Mutating a minibinder against a Bacteroides fragilis protein

The target is the Arm DNA-binding domain-containing protein from Bacteroides fragilis.

Target sequence: MANLFITIVPTKKMLNGKHKVRIAVSHNLATRYIPTNIIIDAENEFKNGKVVKRPDKDILNARLKKIYDMYYERCMKIEYANTLTCTQLIKYCIFAESR

Starting binder sequence: GPAARRRLRRRIADLADDLFDEWYDILLDLARLYRNGGLSRRQYARARRRTMRRLESFADRLERIERAQRAGNISIAEAELRATRRDAREMLRQ

Predicted structure:
Amino acid sequence: MANLFITIVPTKKMLNGKHKVRIAVSHNLATRYIPTNIIIDAENEFKNGKVVKRPDKDILNARLKKIYDMYYERCMKIEYANTLTCTQLIKYCIFAESR
Amino acid sequence: GPAARRRLRRRIADLADDLFDEWYDILLDLARLYRNGGLSRRQYARARRRTMRRLESFADRLERIERAQRAGNISIAEAELRATRRDAREMLRQ
């Protein structure tokens, strides 16, 4: 079953030095990252799954939770998910909103 | 060998990360253009649909690379990985 969590990937630091917050999806021994539109200024503004050390942290964490819940619900609705690779699972989660 | 398989898995993961980042950036730009009046509703829908079809095509290619890697077909997986990166870079230049 897929495991989802909110994270940054320090090796994927943006050219301007900032970090995109991402939804990690771990499934069938692989992990892939879905980007979000939430960007923080430094690695130390993220700790233990949460944005920290900035005035707008509560707003950003609320937005991240909404994004996380959306992907979590989409992943949990996939029948026969255990037969899918992590990439296949994410493809279905991304395209689930396309009706 | 085992080292070659681990290196290939990392290269596949890097490609996937790059593809999802690029796709999301394009969608973000399209949404900004639509919000700012640079696109009609119909233009936005068409561009968004094109972008989603492109991502789907690259995701299908990524899946084939992953299947080849798991089956031990390292040369096939590496060749398709290189082709996919080349095609993705070419699309970015358009």

All structures and binding effects here are computed predictions, and experiments might show something different.

1. The first design combines Trp23→Asp, Tyr24→Met and Glu66→Trp, and it scores far below the starting binder. Originally, Trp23 rests against the target's Ile94, Tyr24 lies along its Pro35, Thr36 and Asn37, and Glu66 forms a salt bridge with its Arg32 and hydrogen bonds with its Thr85 and Thr87. The mutant cannot be placed reliably on the target. Losing aromatic packing and a charge pair together may be too much, but no single mutation can be blamed. All three are discarded.

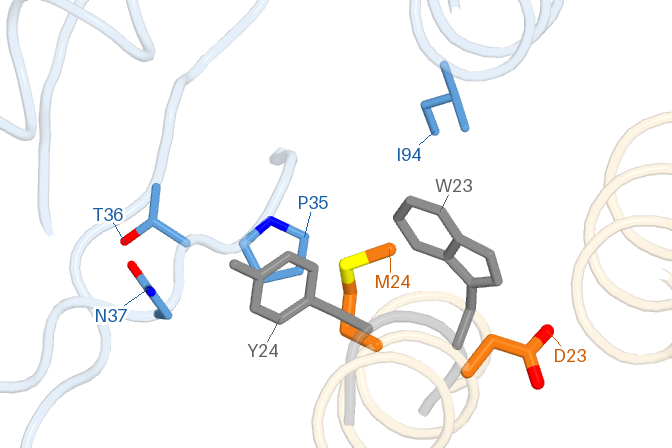
Tyr24→Met and Trp23→Asp are overlaid on the earlier pose near target Pro35, Thr36, Asn37 and Ile94, with old side chains gray, new ones orange and target residues blue. Throughout, dashed lines are the polar contacts of just the one model drawn; only those that persist from model to model count as bonds in the text.

2. Glu56→Met, in the binder's second helix, is predicted to be harmless but brings no gain. Both side chains lean on the target's Phe95, which suggests that the carbon stem of glutamate serves this ring about as well as methionine does. The starting binder remains the best design so far.

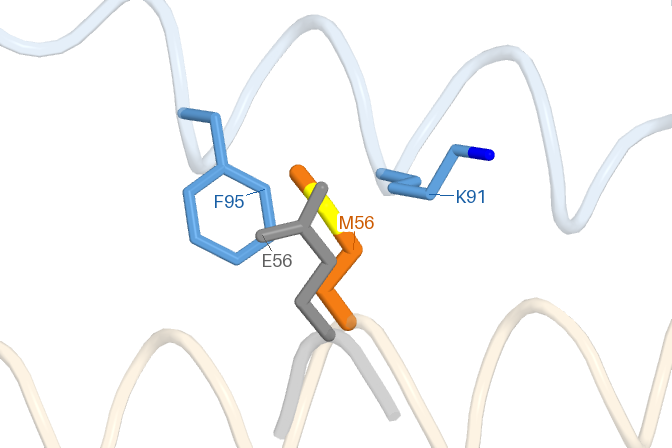
Glu56→Met is shown beside target Lys91 and Phe95.

3. With Ala13→Ser in the first helix, the design scores level with the start. Either small residue only grazes the target's Arg32, so the added hydroxyl seems to have little to do. The binder's Trp23 also loses contact with target Ile94, at no evident cost. Alanine stays.

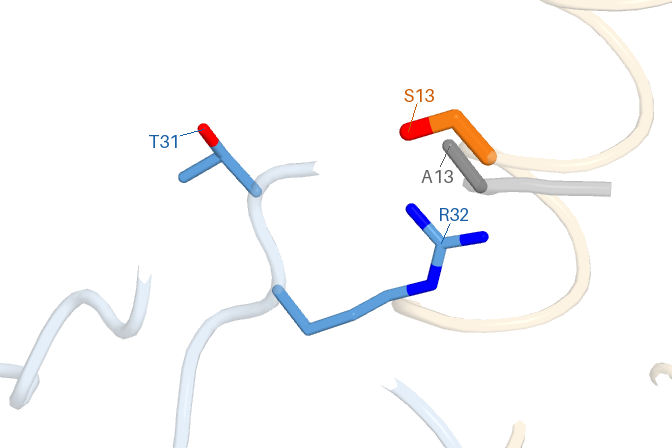
Ala13→Ser is shown near target Thr31 and Arg32.

4. Together, Asp18→Leu, Leu55→Lys and Arg70→Asn are expected to reduce affinity sharply. Before the change, Asp18 pairs with the target's Lys12, Leu55 sits against its Ile94 and Phe95, and Arg70 just brushes its Thr85. Afterward, there is no dependable model of the complex. A lost salt bridge and a new charge beside a hydrophobic patch are both possible causes, which this design cannot separate. It is set aside.

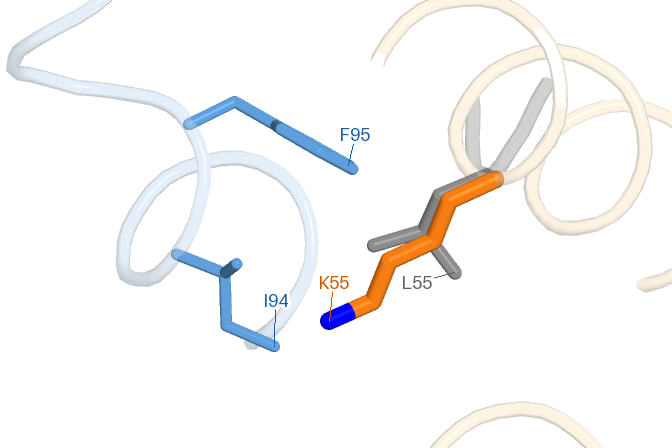
Leu55→Lys appears next to target Ile94 and Phe95.

5. Glu63→Ile, in the second helix, scores above the starting binder. The glutamate touches the target's Gln88 and hydrogen bonds to it. Isoleucine gives up that bond but fits against both Thr87 and Gln88 of the target, while the binder's Leu55 slips off target Ile94. Covering this surface with a branched nonpolar side chain is probably worth more than a hydrogen bond that water can replace. This becomes the best design so far.

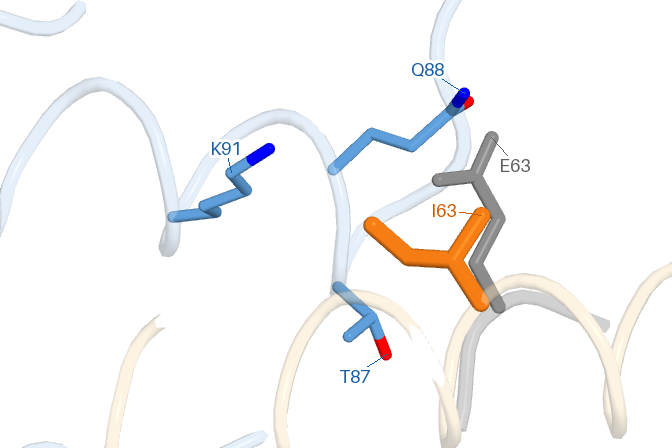
Glu63→Ile is shown with target Thr87, Gln88 and Lys91.

6. Adding Arg48→Phe, Met52→Leu and Ala59→Pro is predicted to be very harmful. Arg48 has a salt bridge to the target's Glu97, whereas phenylalanine finds no lasting partner. Leu52 still meets target Phe95, and Pro59 touches it along with Lys91, but the binder's Glu56 loses its packing against both, and its Phe20 leaves target Pro35. Proline lacks the backbone hydrogen a helix needs and may distort the second helix, though its effect is not isolated. None is kept.

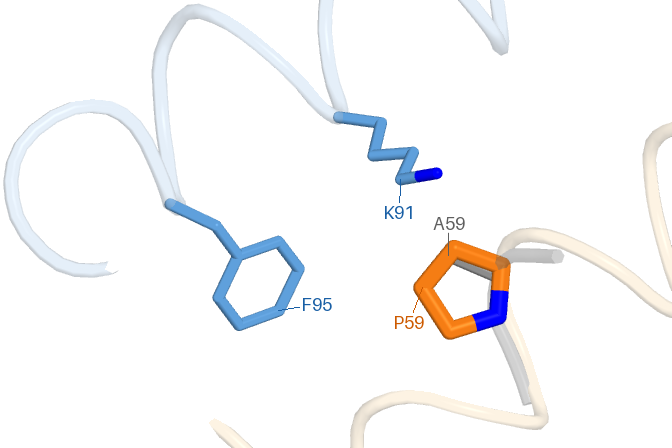
Ala59→Pro is drawn beside target Lys91 and Phe95.

7. Leu55→Lys returns on its own and scores about the same as the best design so far. Lysine contacts the target's Phe95 as leucine does, presumably through its long carbon chain. This makes it a less likely sole cause of the drop in design 4, although the binder now carries Ile63. Leucine is retained.

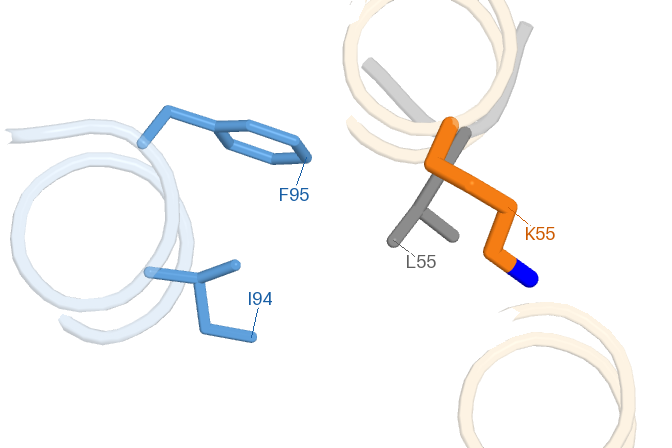
Leu55→Lys is shown with target Ile94 and Phe95.

8. The combination of Glu56→Gln, Ile63→Asn and Arg67→Gln is expected to reduce affinity. Position 56 keeps its contact with the target's Phe95 but loses packing with its Lys91 and a salt bridge to its Arg99. Asn63 trades packing against target Thr87 for a hydrogen bond to Thr85, and position 67 loses a faint touch on target Gln88. The result fits a preference for nonpolar packing at position 63, though the other mutations may contribute. The set is dropped.

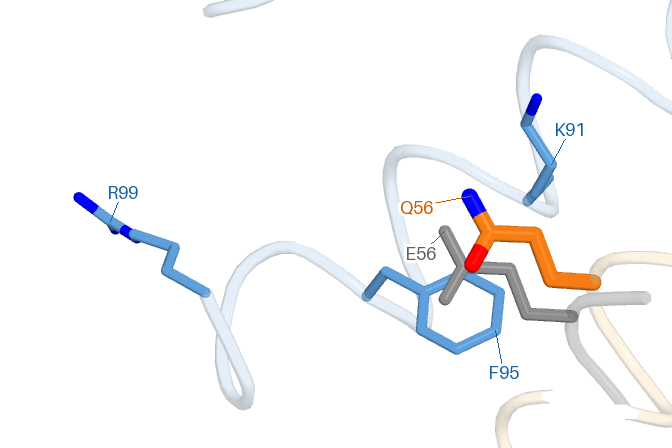
Glu56→Gln appears among target Lys91, Phe95 and Arg99.

9. A design with Asp17→Glu, Tyr24→Phe and Glu56→Arg scores above the best design so far. The longer Glu17 stays on the target's Lys12 and also reaches its Tyr33. Without its hydroxyl, the ring at position 24 keeps target Pro35 but exchanges the polar Thr36 and Asn37 for the hydrophobic Ile34 and Ile94. Arg56 retains target Phe95 while giving up the Lys91 packing and Arg99 salt bridge. A better nonpolar fit for Phe24 is a plausible explanation, but the gain belongs to the group, and all three are carried forward with Ile63.

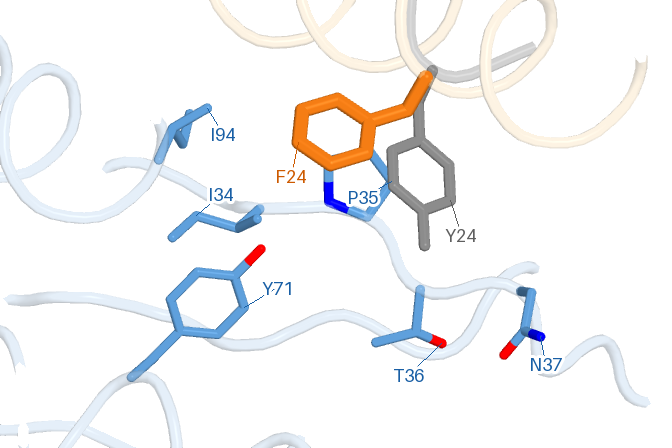
Tyr24→Phe is shown with target Ile34, Pro35, Thr36, Asn37, Tyr71 and Ile94.

10. Glu17→Trp is expected to leave affinity about where it is. The large ring touches the target's Val9 and Arg22 as well as its Lys12 and Tyr33, and the binder's Glu66 gains a hydrogen bond to target Thr85. However, binder Asp18 loses its salt bridge to target Lys12, and binder Phe20 loses target Pro35. These gains and losses may cancel, so a wider footprint need not be an improvement. Glu17 stays.

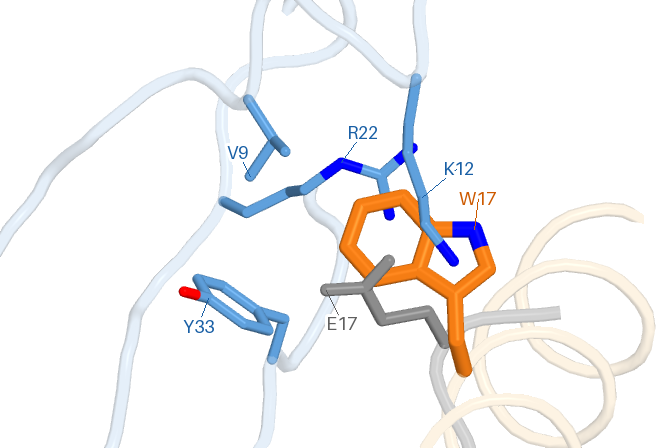
Glu17→Trp is drawn with target Val9, Lys12, Arg22 and Tyr33.

11. The single mutation Asp60→Gln is predicted to be very harmful. From the second helix, the aspartate forms a salt bridge with the target's Lys91. With the longer, neutral glutamine, the binder has no well-defined position on the target. That charge pair likely helps hold the helix in place, and Asp60 is kept.

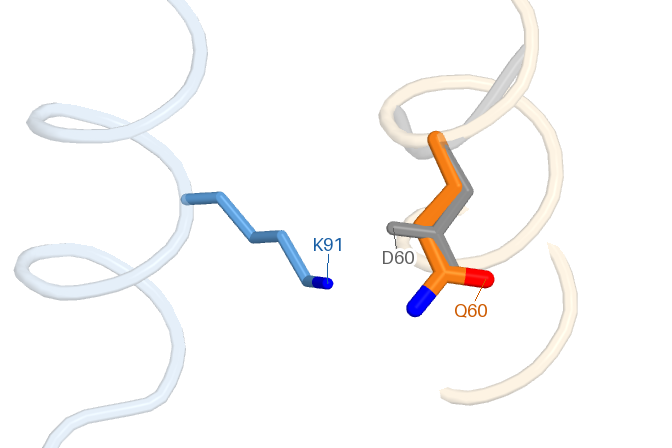
Asp60→Gln is overlaid on the earlier pose beside target Lys91.

12. Asp14→Leu, Leu55→Met and Asp60→Glu give a design that scores far below the best design so far. Beforehand, Asp14 skims the target's Lys12, Leu55 meets its Phe95 and Asp60 pairs with its Lys91. The new complex is too uncertain to read contacts from. Glutamate preserves the charge at position 60, so length may matter there too, but either of the other mutations could be responsible. None goes forward.

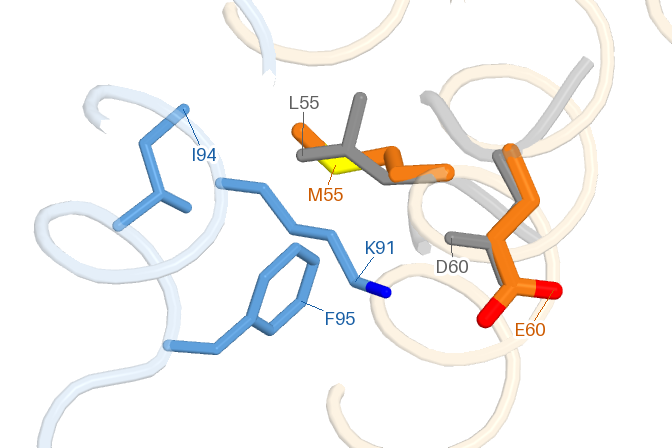
Leu55→Met and Asp60→Glu are overlaid on the earlier pose near target Lys91, Ile94 and Phe95.

13. Making Phe20→Tyr, Arg56→Leu and Leu62→Ile is expected to reduce affinity greatly. Tyr20 keeps the same target neighbors, Pro35, Ile90 and Ile94, while Leu56 touches target Lys91 as well as Phe95. Ile62 hardly reaches target Thr87, on which leucine rests. These modest contact changes do not explain so large a drop. Placing a hydroxyl among nonpolar residues could be costly, but that is not tested alone. The design is discarded.

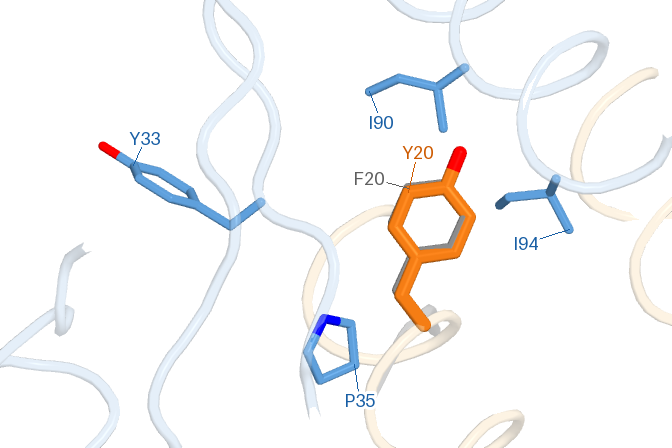
Phe20→Tyr appears with target Tyr33, Pro35, Ile90 and Ile94.

14. Leu28→Phe, in the first helix, is predicted to be helpful. Leucine reaches only the target's Asn37, whereas phenylalanine spreads across its Pro35, Thr36 and Asn37. The binder's Tyr24 covers this same stretch in the starting design, so the new ring may be filling surface that Phe24 leaves open. With Phe28 added, this is the best design so far.

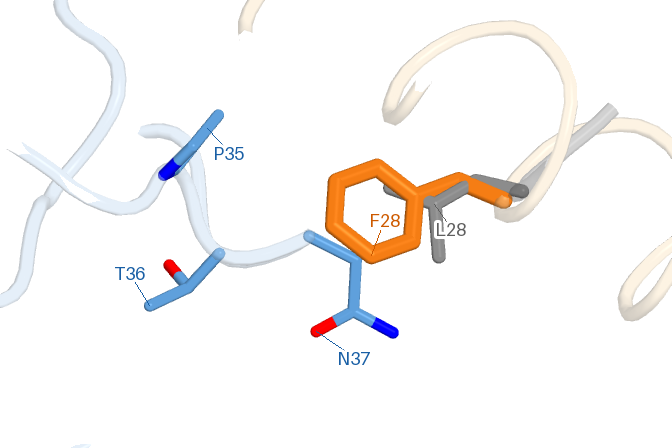
Leu28→Phe is shown beside target Pro35, Thr36 and Asn37.

15. With Met52→Arg, the design scores on a par with the best design so far. Arginine preserves methionine's contact with the target's Phe95, and adds a hydrogen bond to the backbone of its Ile94 and a salt bridge to its Glu97. The cost of drawing a flexible, charged side chain out of water may offset these bonds. Met52 remains.

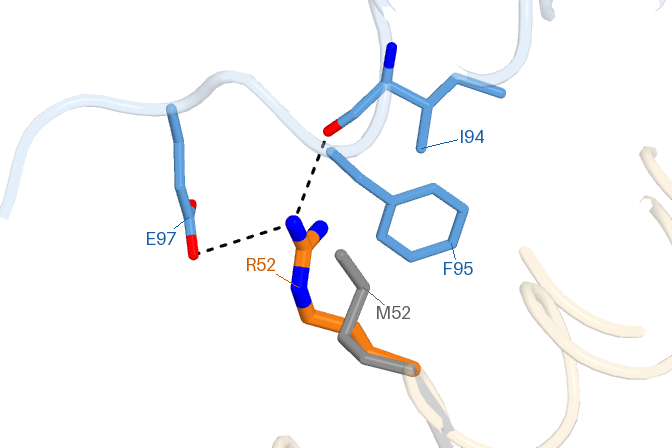
Met52→Arg is drawn near target Ile94, Phe95 and Glu97.

16. Leu62→Val is predicted to be harmless, with no clear benefit. The smaller side chain still sits against the target's Thr87. Valine branches next to the backbone as isoleucine does, so such branching alone is unlikely to explain design 13. Leu62 is left in place.

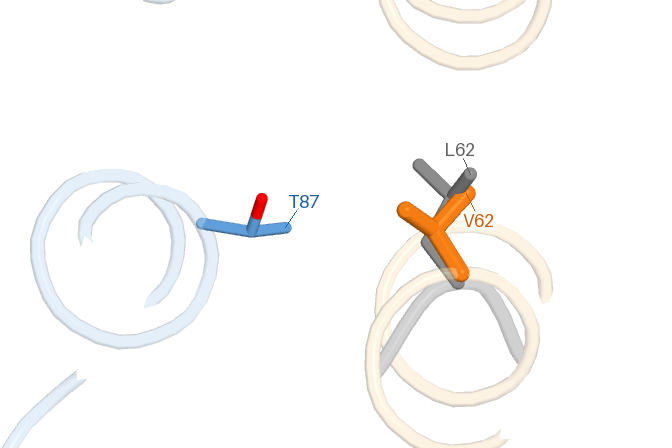
Leu62→Val is shown next to target Thr87.

17. Glu17→Arg scores far below the best design so far. Glutamate lies against the target's Lys12, and the arginine variant yields no trustworthy bound arrangement. With target Arg22 also nearby, repulsion between positive charges is a reasonable inference. Bulk alone seems less likely, since tryptophan is tolerated here. The mutation is not adopted.

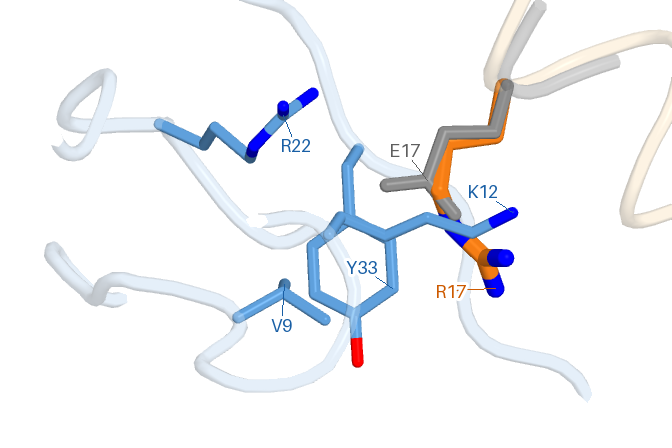
Glu17→Arg is overlaid on the earlier pose near target Val9, Lys12, Arg22 and Tyr33.

The best design overall is design 14, which carries Asp17→Glu, Tyr24→Phe, Leu28→Phe, Glu56→Arg and Glu63→Ile. It scores far above the starting binder, and its interface is predicted with confidence.

Final binder sequence: GPAARRRLRRRIADLAEDLFDEWFDILFDLARLYRNGGLSRRQYARARRRTMRRLRSFADRLIRIERAQRAGNISIAEAELRATRRDAREMLRQ

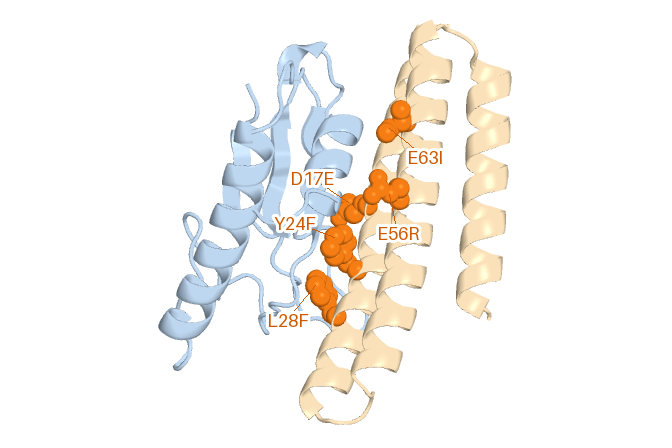
The final complex is shown with the target pale blue, the binder pale orange and the side chains that differ from the start as orange spheres.

For this target, the predictions favor nonpolar packing bordered by matched charges. On the binder's first helix, phenylalanines at positions 20, 24 and 28 together cover the target's Ile34 to Asn37 stretch and its Ile90 and Ile94. On the second helix, a branched hydrophobic residue at position 63 suits the target's Thr87 and Gln88, with leucine or valine alongside at 62. Phe28 and Ile63 have the clearest support, since each is predicted to enhance affinity as a single mutation.

Around this core, the favored design sets acidic residues against the target's basic ones. Binder Asp60, paired with target Lys91, has the most direct evidence. Asp21 and Asp25 meet the target's Lys20, Asp21 also meets its Arg22, and Glu66 meets its Arg32, although none of these is tested alone. Binder position 17 accepts an acid or a neutral tryptophan. Positions 52, 55 and 56 are more permissive, taking either charged or nonpolar side chains that can lay carbon atoms against the target's Phe95.

The predictions argue against a positive charge at binder position 17 and against removing the acid at 60. More tentatively, because these occur only in combinations, they discourage proline within the second helix, a hydroxyl on the ring at 20, and replacing the rings at 23 and 24 together with Glu66. Extra contacts alone, as with Trp17 or Arg52, do not guarantee higher predicted affinity.